# Minibinder edits against a YprB ribonuclease H-like domain

The target is a bacterial YprB ribonuclease H-like domain-containing protein, possibly represented here by a single domain. The site studied consists mostly of loops, alongside a short stretch of strand.

Target sequence: MSHKYLAFDIETAKVLPENVSDLNSFRPLGITCAAIWCTEKNEPEVFYSETPDGFPAPQMSEQDLVSLIKYIQQKVDSGYTIITHNGLGFDFDILAEESGHFSACRKLALQHVDMMYHFFCGKGFPISLNAAAKAIGLSKPADIDGAVAPTLWKEKEYQKVLEYVAQDCRLTLDIAETSEQNDRISWITQRGKQSYFELPSGWLTVEQASKLPLPDTSWMDNPWPRSKFTHWLE

Starting minibinder, 76 residues: NKTAKELVEEYRANPPQGSDSPRSKALREELRQIIDRLEEVLKQGDGAANQFEQHDLYEDYKEVMEEHQQLIAEEQ

Predicted complex (target, then binder):
């Protein structure tokens, strides 16, 4: 029987300069919107705050973010496993800051599956969502990415951003389900070979993945520590 | 045991030798192209996409080097 997954993704509000090397120096970033997509549903759920005149707000209010956290917790309590790509190192960290609900976000983050973090703990480097998607014949729209979304929201292109964040959720689910079925996450190398990382016990939660042995990173000049992703949990 | 930067430095100091056969020349050209790209990626920094690509390039280099070593052994 397949796991019941809930993909979760946010978009940030602050428009950043080009070639940013340290996102943390620009915090607080704000959250414009979020999406979730449950395994069995044919459509996403999107979340944003509204101004009094009924248009999307420049960013979500603290109250609406707290409500979102409670809604996600209710889904987890009903049997869903949250699944993300870098939700540990990004989405839950930012959600904790913007909502002020660190304890709730910490609990959700530890209990969820972060595909990138699991891969990172096993291999010592991150996998990109786009690389994994290409290996199964899927792709992201080329003209929208996370760096452009804040500008589009500020320009009132709300529907484009909502479609983008929802599409990322769908892609995350598709990769998660295909990888679980195949007991591996795969990508195509530059030589055209299919490479993969084995998932012998399926996807691990953040808490479980943190217990994996440290991988061999002797080939890397500047390997990242796991604390790069977990530091905000303290 | 060698880092990606050390691999590039080692290649530049002593590129692999081979035979005049078209296959040996092709494999050595492929090694050069891998090293050129790896060097470029290393200059771009240590971001997620860079680390992912460095891994693939490093593995490709090892694979092509093994193929070339096998070819040279068979030609002798």
């Amino acid at each position: 029987m397949s796991h019941k997954y809930l993909a979760f993704d946010i978009e940030t509000a602050k428009v950043l300069p080009e070639n940013v090397s340290d996102l943390n120096s620009f915090r607080p970033l704000g959250i414009t919107c979020a999406a979730i997509w449950c395994t069995e549903k044919n459509e996403p759920e999107v979340f944003y705050s509204e101004t009094p005149d009924g248009f999307p707000a420049p960013q979500m209010s603290e109250q609406d973010l707290v409500s979102l956290i409670k809604y996600i917790q209710q889904k987890v309590d009903s049997g869903y496993t949250i699944i993300t790509h870098n939700g540990l190192g990004f989405d839950f960290d930012i959600l904790a800051e913007e909502s002020g609900h660190f304890s709730a976000c910490r609990k959700l983050a530890l209990q969820h599956v972060d595909m990138m973090y699991h891969f990172f703990c096993g291999k010592g480097f991150p996998i990109s969502l786009n690389a994994a998607a290409k290996a199964i014949g899927l792709s992201k729209p080329a003209d929208i990415d996370g760096a452009v979304a804040p500008t589009l929201w500020k320009e009132k292109e709300y529907q484009k951003v909502l479609e983008y964040v929802a599409q990322d959720c769908r892609l995350t689910l598709d990769i998660a389900e295909t990888s679980e079925q195949n007991d591996r996450i795969s990508w195509i190398t530059q030589r055209g070979k299919q490479s993969y990382f084995e998932l012998p016990s399926g996807w691990l939660t953040v808490e479980q993945a943190s217990k994996l042995p440290l991988p061999d990173t002797s080939w890397m000049d500047n390997p990242w520590p796991r604390s790069k992703f977990t530091h905000w949990l303290e | 045991n060698k880092t990606a930067k050390e691999l590039v430095e080692e290649y530049r100091a002593n590129p692999p030798q081979g035979s005049d056969s078209p296959r040996s020349k092709a494999l050595r050209e492929e090694l050069r192209q891998i090293i050129d790209r790896l060097e470029e990626v290393l200059k771009q920094g240590d971001g997620a996409a860079n680390q992912f690509e460095q891994h693939d390039l490093y593995e490709d280099y090892k694979e092509v080097m093994e193929e070339h070593q096998q070819l040279i052994a068979e030609e002798q």

All structures and binding effects were computed rather than measured, and may be mistaken.

## The site

The binder's helix 3 lay across target F125, P126, I127, A131 and W187 and continued toward target R191. Its N-terminus ran beside the target loop spanning W219 to W224. Below, positions up to 76 belong to the binder and higher numbers to the target. Each mutant was made from, and compared with, the baseline, meaning the best design up to that point.

## Helix 3 and the N-terminal loop

The first mutant combined Q51S and D60F in helix 3, where Q51 had rested against target M220 and W224, and D60 against R191. The variant showed much poorer predicted binding and was dropped. It could not be placed reliably on the target. Lost packing at 51 or added bulk at 60 could have been responsible.

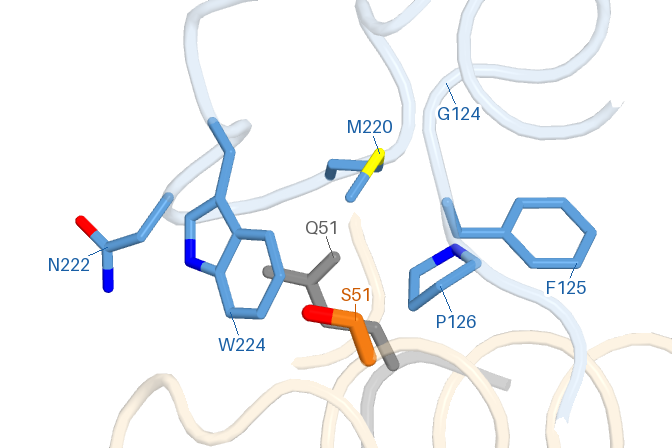
Q51S near target M220 and W224, with the old side chain in gray, the new one in orange and target residues in blue. Dashes in these pictures mark polar contacts in a single prediction; the text goes by what most predictions agree on, which may be fewer bonds.

K2L changed an N-terminal lysine that only grazed target S218 and W219. Against the baseline, this variant was predicted to bind tighter, and K2L was carried forward. Leucine made equally little contact, although binder F52 picked up packing against target S128. The local contacts did not explain the gain.

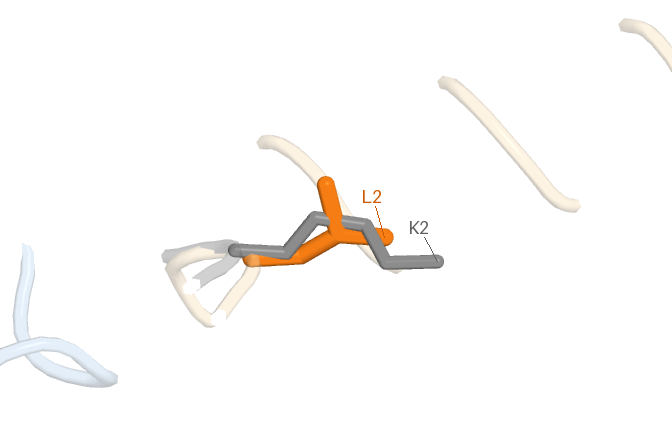
K2L, with no target residue near enough to be drawn.

T3V and E30D came together. T3 had packed along target W219, M220 and D221 and hydrogen-bonded to D221, while E30 in helix 2 formed a salt bridge with R191. The bottom line was far poorer predicted binding, with no dependable model of the complex. Valine lacks threonine's hydroxyl and aspartate has less reach than glutamate, so either polar contact may have failed.

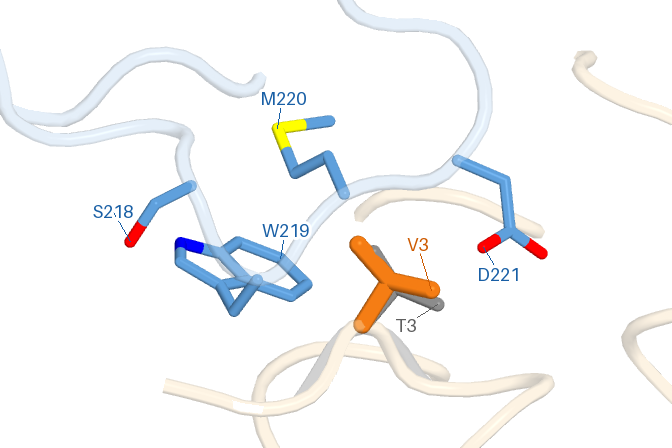
T3V beside target W219, M220 and D221.

D56Y replaced a helix 3 aspartate that hydrogen-bonded to target W187 and touched T189. The mutant showed much weaker binding in the prediction, and its position on the target was uncertain. A rigid aromatic ring may have been too large for the space beside this strand.

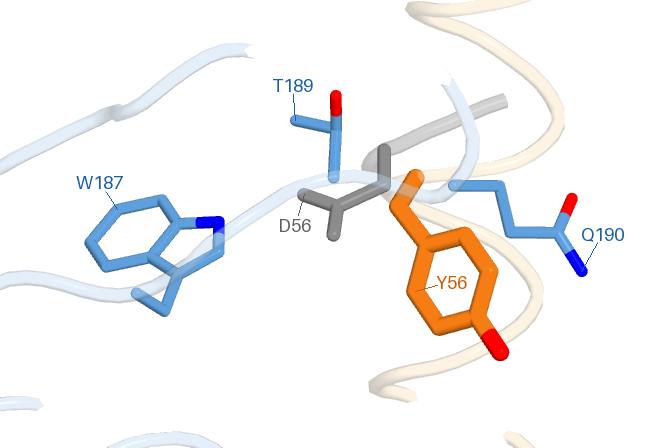
D56Y near target W187, T189 and Q190.

## Around target D221, W219 and W187

L42K altered a helix 2 leucine that scarcely reached target D221. Compared with the baseline, it was predicted to bind more weakly, so leucine stayed. The lysine packed against D221 and formed a salt bridge with it, but binder Q51 lost contact with target P126, and F52 with S128. An exposed ion pair often gains little over hydration, and this one may not have made up for removing the leucine.

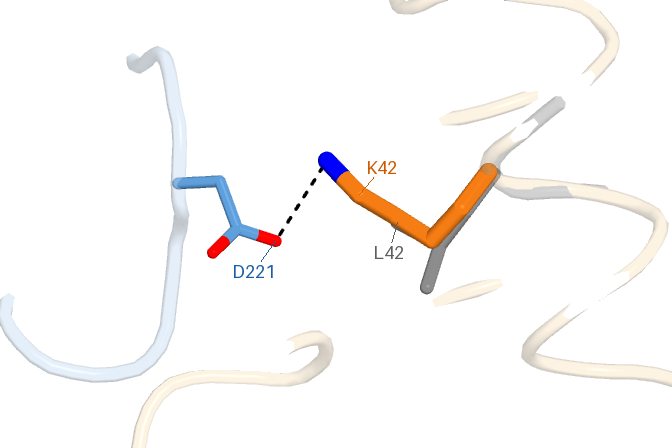
L42K beside target D221.

H55R and Y58L changed two helix 3 rings that both lay against target W219, with H55 also touching F125. The computed result was much poorer binding, and no trustworthy bound arrangement emerged. Removing both rings probably spoiled the fit to these aromatic residues, though the share of each edit was unclear.

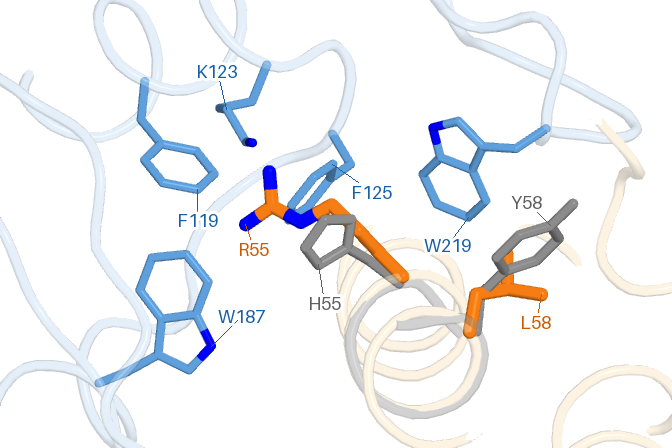
H55R and Y58L, overlaid on the baseline's pose, near target F125, W187 and W219.

D56Q returned to the aspartate that bonded to target W187 and touched T189. This variant showed better predicted binding and became the baseline, retaining K2L. Glutamine hydrogen-bonded to the backbone of target I188 instead, while binder Q51 and F52 lost their respective contacts with P126 and S128. A longer, neutral side chain may have suited the strand edge, provided it was slimmer and more flexible than tyrosine.

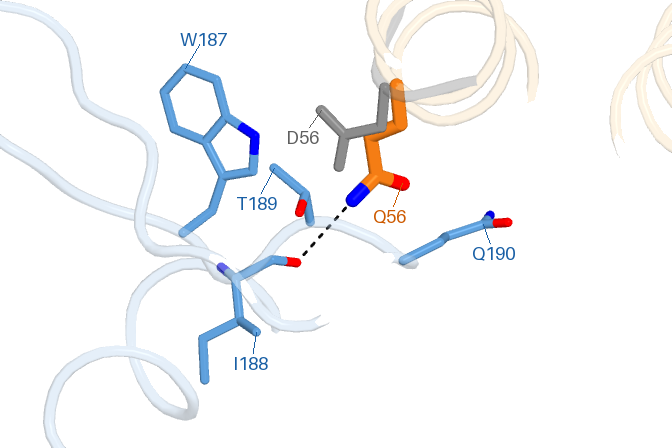
D56Q alongside target W187, I188 and T189.

F52L changed the helix 3 phenylalanine nestled among target F125, I127, A131 and W187. Relative to the baseline, the mutant was predicted to bind far more weakly. Leucine kept F125 and W187 but no longer reached I127 or A131, suggesting an underfilled hydrophobic pocket. Elsewhere in the binder, Q51 and Q56 gained packing while N1 and D46 lost contacts.

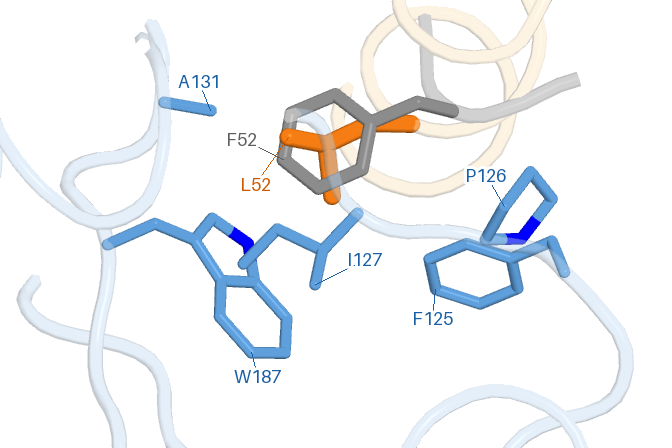
F52L among target F125, I127, A131 and W187.

## The R191 flank and the W219 to W224 loop

G47Q was paired with E67R. G47, in the loop before helix 3, had only brushed target W224, whereas E67 in that helix formed a salt bridge with R191. The bottom line for the pair was much poorer predicted binding. Q47 remained peripheral, but R67 put a positive charge beside R191, which also lost its salt bridge to binder E63 and its packing with V64. Repulsion was the likely cause, although the edits were not separated.

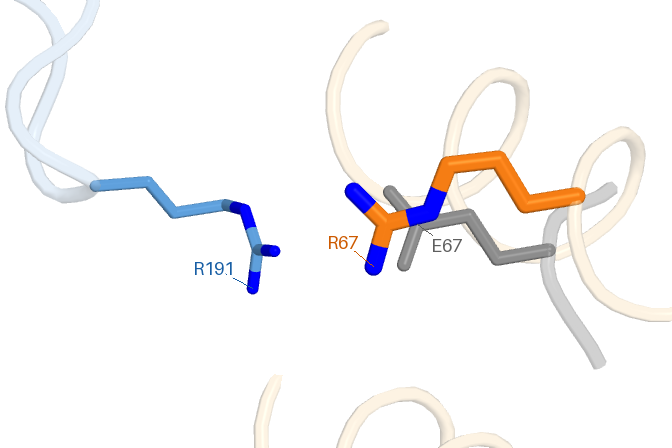
E67R beside target R191.

A4M and Y58M approached target W219 from two helices. A4 in helix 1 had shared a backbone-to-backbone hydrogen bond with it, and Y58 had leaned against it. The variant showed far poorer modelled binding. The backbone bond survived and both methionines touched W219, yet binder T3 lost its packing with W219 and M220, as did N1 with S218. The new side chains may have displaced the N-terminus from the target loop.

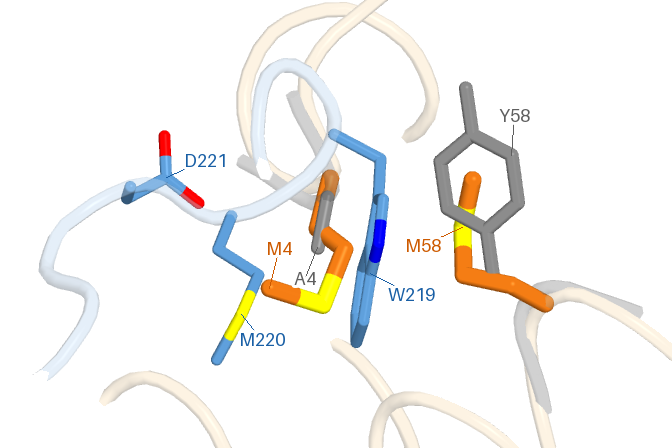
A4M and Y58M near target W219, M220 and D221.

G47R and F52R replaced the glycine at the edge of target W224 and the phenylalanine held by F125, I127, A131 and W187. Set against the baseline, this mutant was expected to bind much more weakly, and it had no well-defined placement. Burying a charge in the hydrophobic pocket was a plausible cause, but losing the flexible loop glycine could also have mattered.

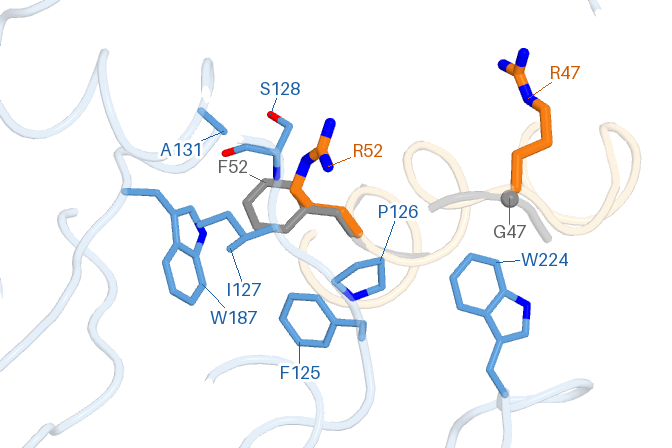
F52R and G47R near target F125, I127, W187 and W224.

N50Q and D60G both lay in helix 3, where N50 had no consistent target contact and D60 rested against target R191. The net prediction was improved binding, and both edits joined the baseline. Q50 still had no regular partner, and G60 only skimmed Q190 and R191. Binder Q56 switched its hydrogen bond from the I188 backbone to W187, while N1 and E53 lost theirs to D216 and Q190. Removing the side chain at 60 may have let the helix settle better, but neither edit could be credited alone.

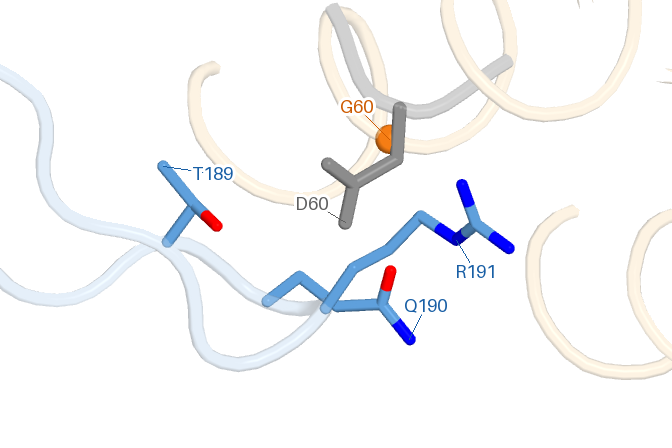
D60G near target T189, Q190 and R191.

A48I enlarged an alanine at the start of helix 3 that sat against target P126 and W224. The variant showed poorer predicted binding and was not kept. Isoleucine retained both partners and added S128, while nearby binder D46 lost its packing with N222 and rearranged its contacts with W224. The branched side chain may have disturbed a corner that alanine already fitted.

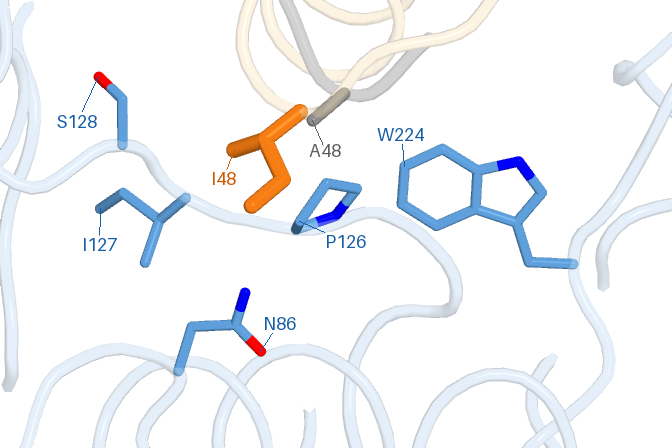
A48I near target P126, S128 and W224.

## The aromatic surface and its polar edges

Y58L, this time alone, replaced the tyrosine lying against target W219. Versus the baseline, it was predicted to bind more weakly. Leucine still touched W219, but binder A4 lost its backbone bond to that residue, and N1 shifted from S218 to W219. The tyrosine ring may have helped position the tryptophan for pairing with the binder's N-terminus.

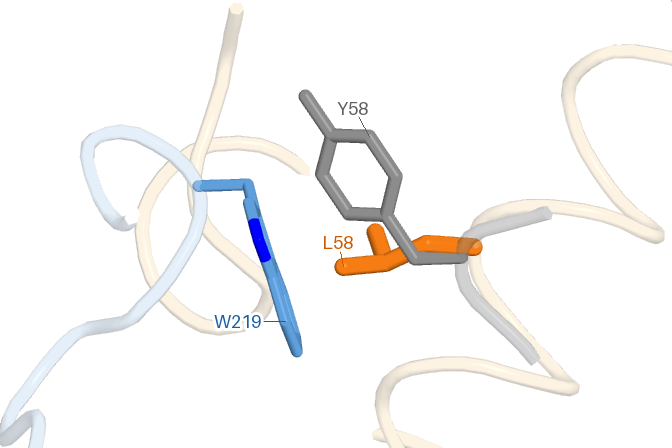
Y58L beside target W219.

F52Q put an amide in place of the ring contacting target F125, I127, A131 and W187. The bottom line was poorer predicted binding. Glutamine exchanged that packing for hydrogen bonds to S128, including its backbone, and binder Q56 lost its bond to W187. The new polar contacts apparently could not replace a well-filled pocket.

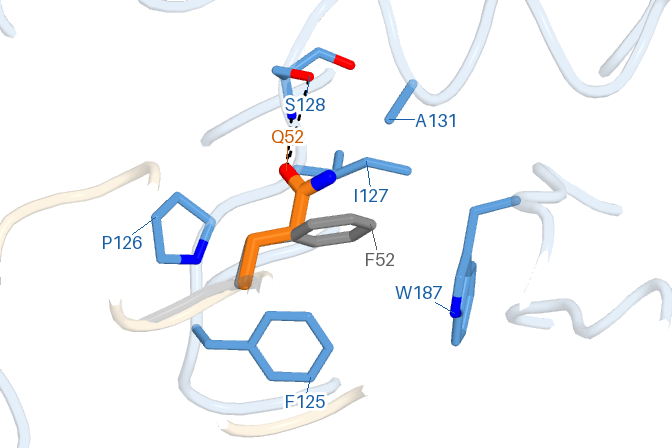
F52Q among target F125, I127, S128 and W187.

E67Q neutralized the glutamate that formed a salt bridge with target R191. The variant showed essentially unchanged predicted binding, and the baseline kept E67. Glutamine hydrogen-bonded to R191, suggesting that a neutral polar partner was enough here. This also fitted the idea that the earlier arginine had done more harm by repulsion than by removing a negative charge.

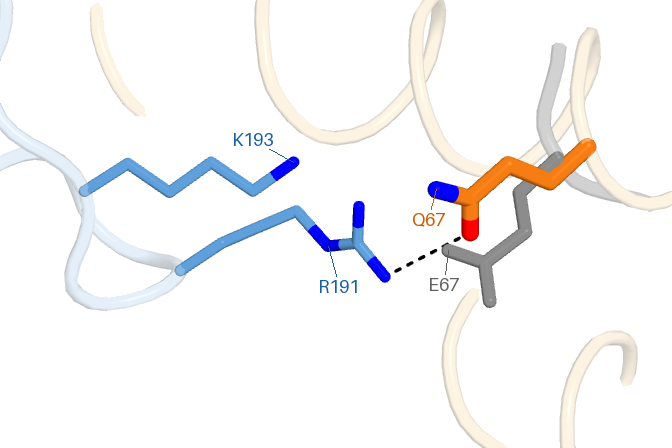
E67Q near target R191 and K193.

H55V changed the histidine packed against target F125 and W219. Next to the baseline, this mutant was computed to bind far more weakly. Valine touched both aromatics, but the backbone bond from binder A4 moved from W219 to D221, and N1 lost hold of S218. A short, branched side chain probably could not support the loop as the flat ring had, and valine is also a poor helix former.

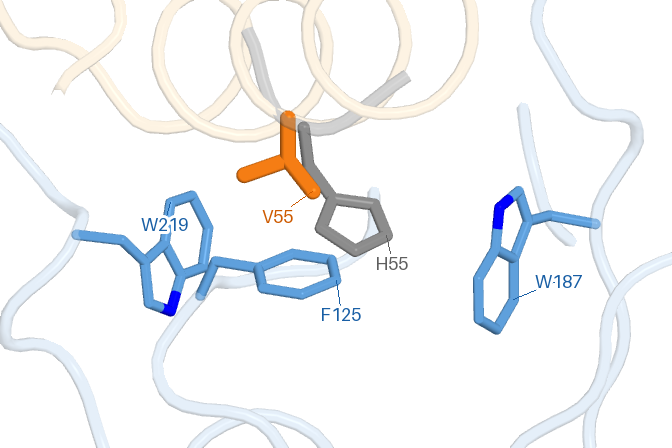
H55V near target F125, W187 and W219.

K5H was combined with Q54F. K5 in helix 1 had packed against target D221 and bonded to it through the binder backbone, while Q54 in helix 3 touched W219. The predicted outcome was much poorer binding. H5 kept the lysine's contacts and added a hydrogen bond to D221, but F54 hardly reached W219, and binder Q51 lost contact with M220. Looser packing along the loop may have outweighed the new bond, though neither edit was tested alone.

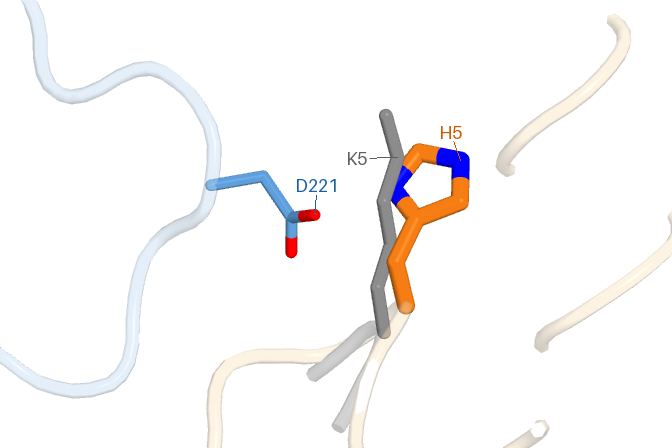
K5H beside target D221.

## The whole interface

The best design carried K2L, N50Q, D56Q and D60G, and was predicted to bind far better than the start.

Final sequence: NLTAKELVEEYRANPPQGSDSPRSKALREELRQIIDRLEEVLKQGDGAAQQFEQHQLYEGYKEVMEEHQQLIAEEQ

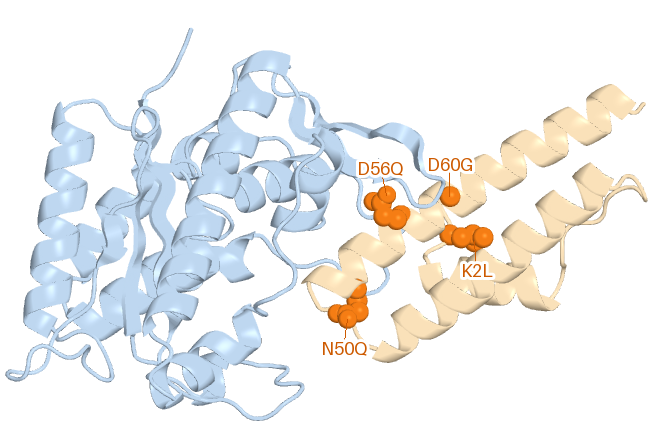
The final complex, with the target in pale blue, the binder in pale orange and side chains that differ from the start as orange spheres.

The predictions favored a binder built around rings on helix 3: phenylalanine at 52 filling the pocket of target F125, I127, A131 and W187, histidine at 55 against F125 and W219, and tyrosine at 58 against W219. Around this core they preferred a small residue at 48, glutamine at 56 and leucine at 2 and 42. Glycine at 60 was supported only together with glutamine at 50.

The favored designs also kept binder T3, A4 and K5 hydrogen-bonded to target W219 and D221, and offered target R191 a glutamate at 30 and either glutamate or glutamine at 67. The predictions argued against replacing the core rings, adding bulk at 48, putting a large aromatic at 56 and, less certainly, placing a positive charge at 67. An extra local contact was generally not worth unsettling the existing fit along the target's W219 to W224 loop.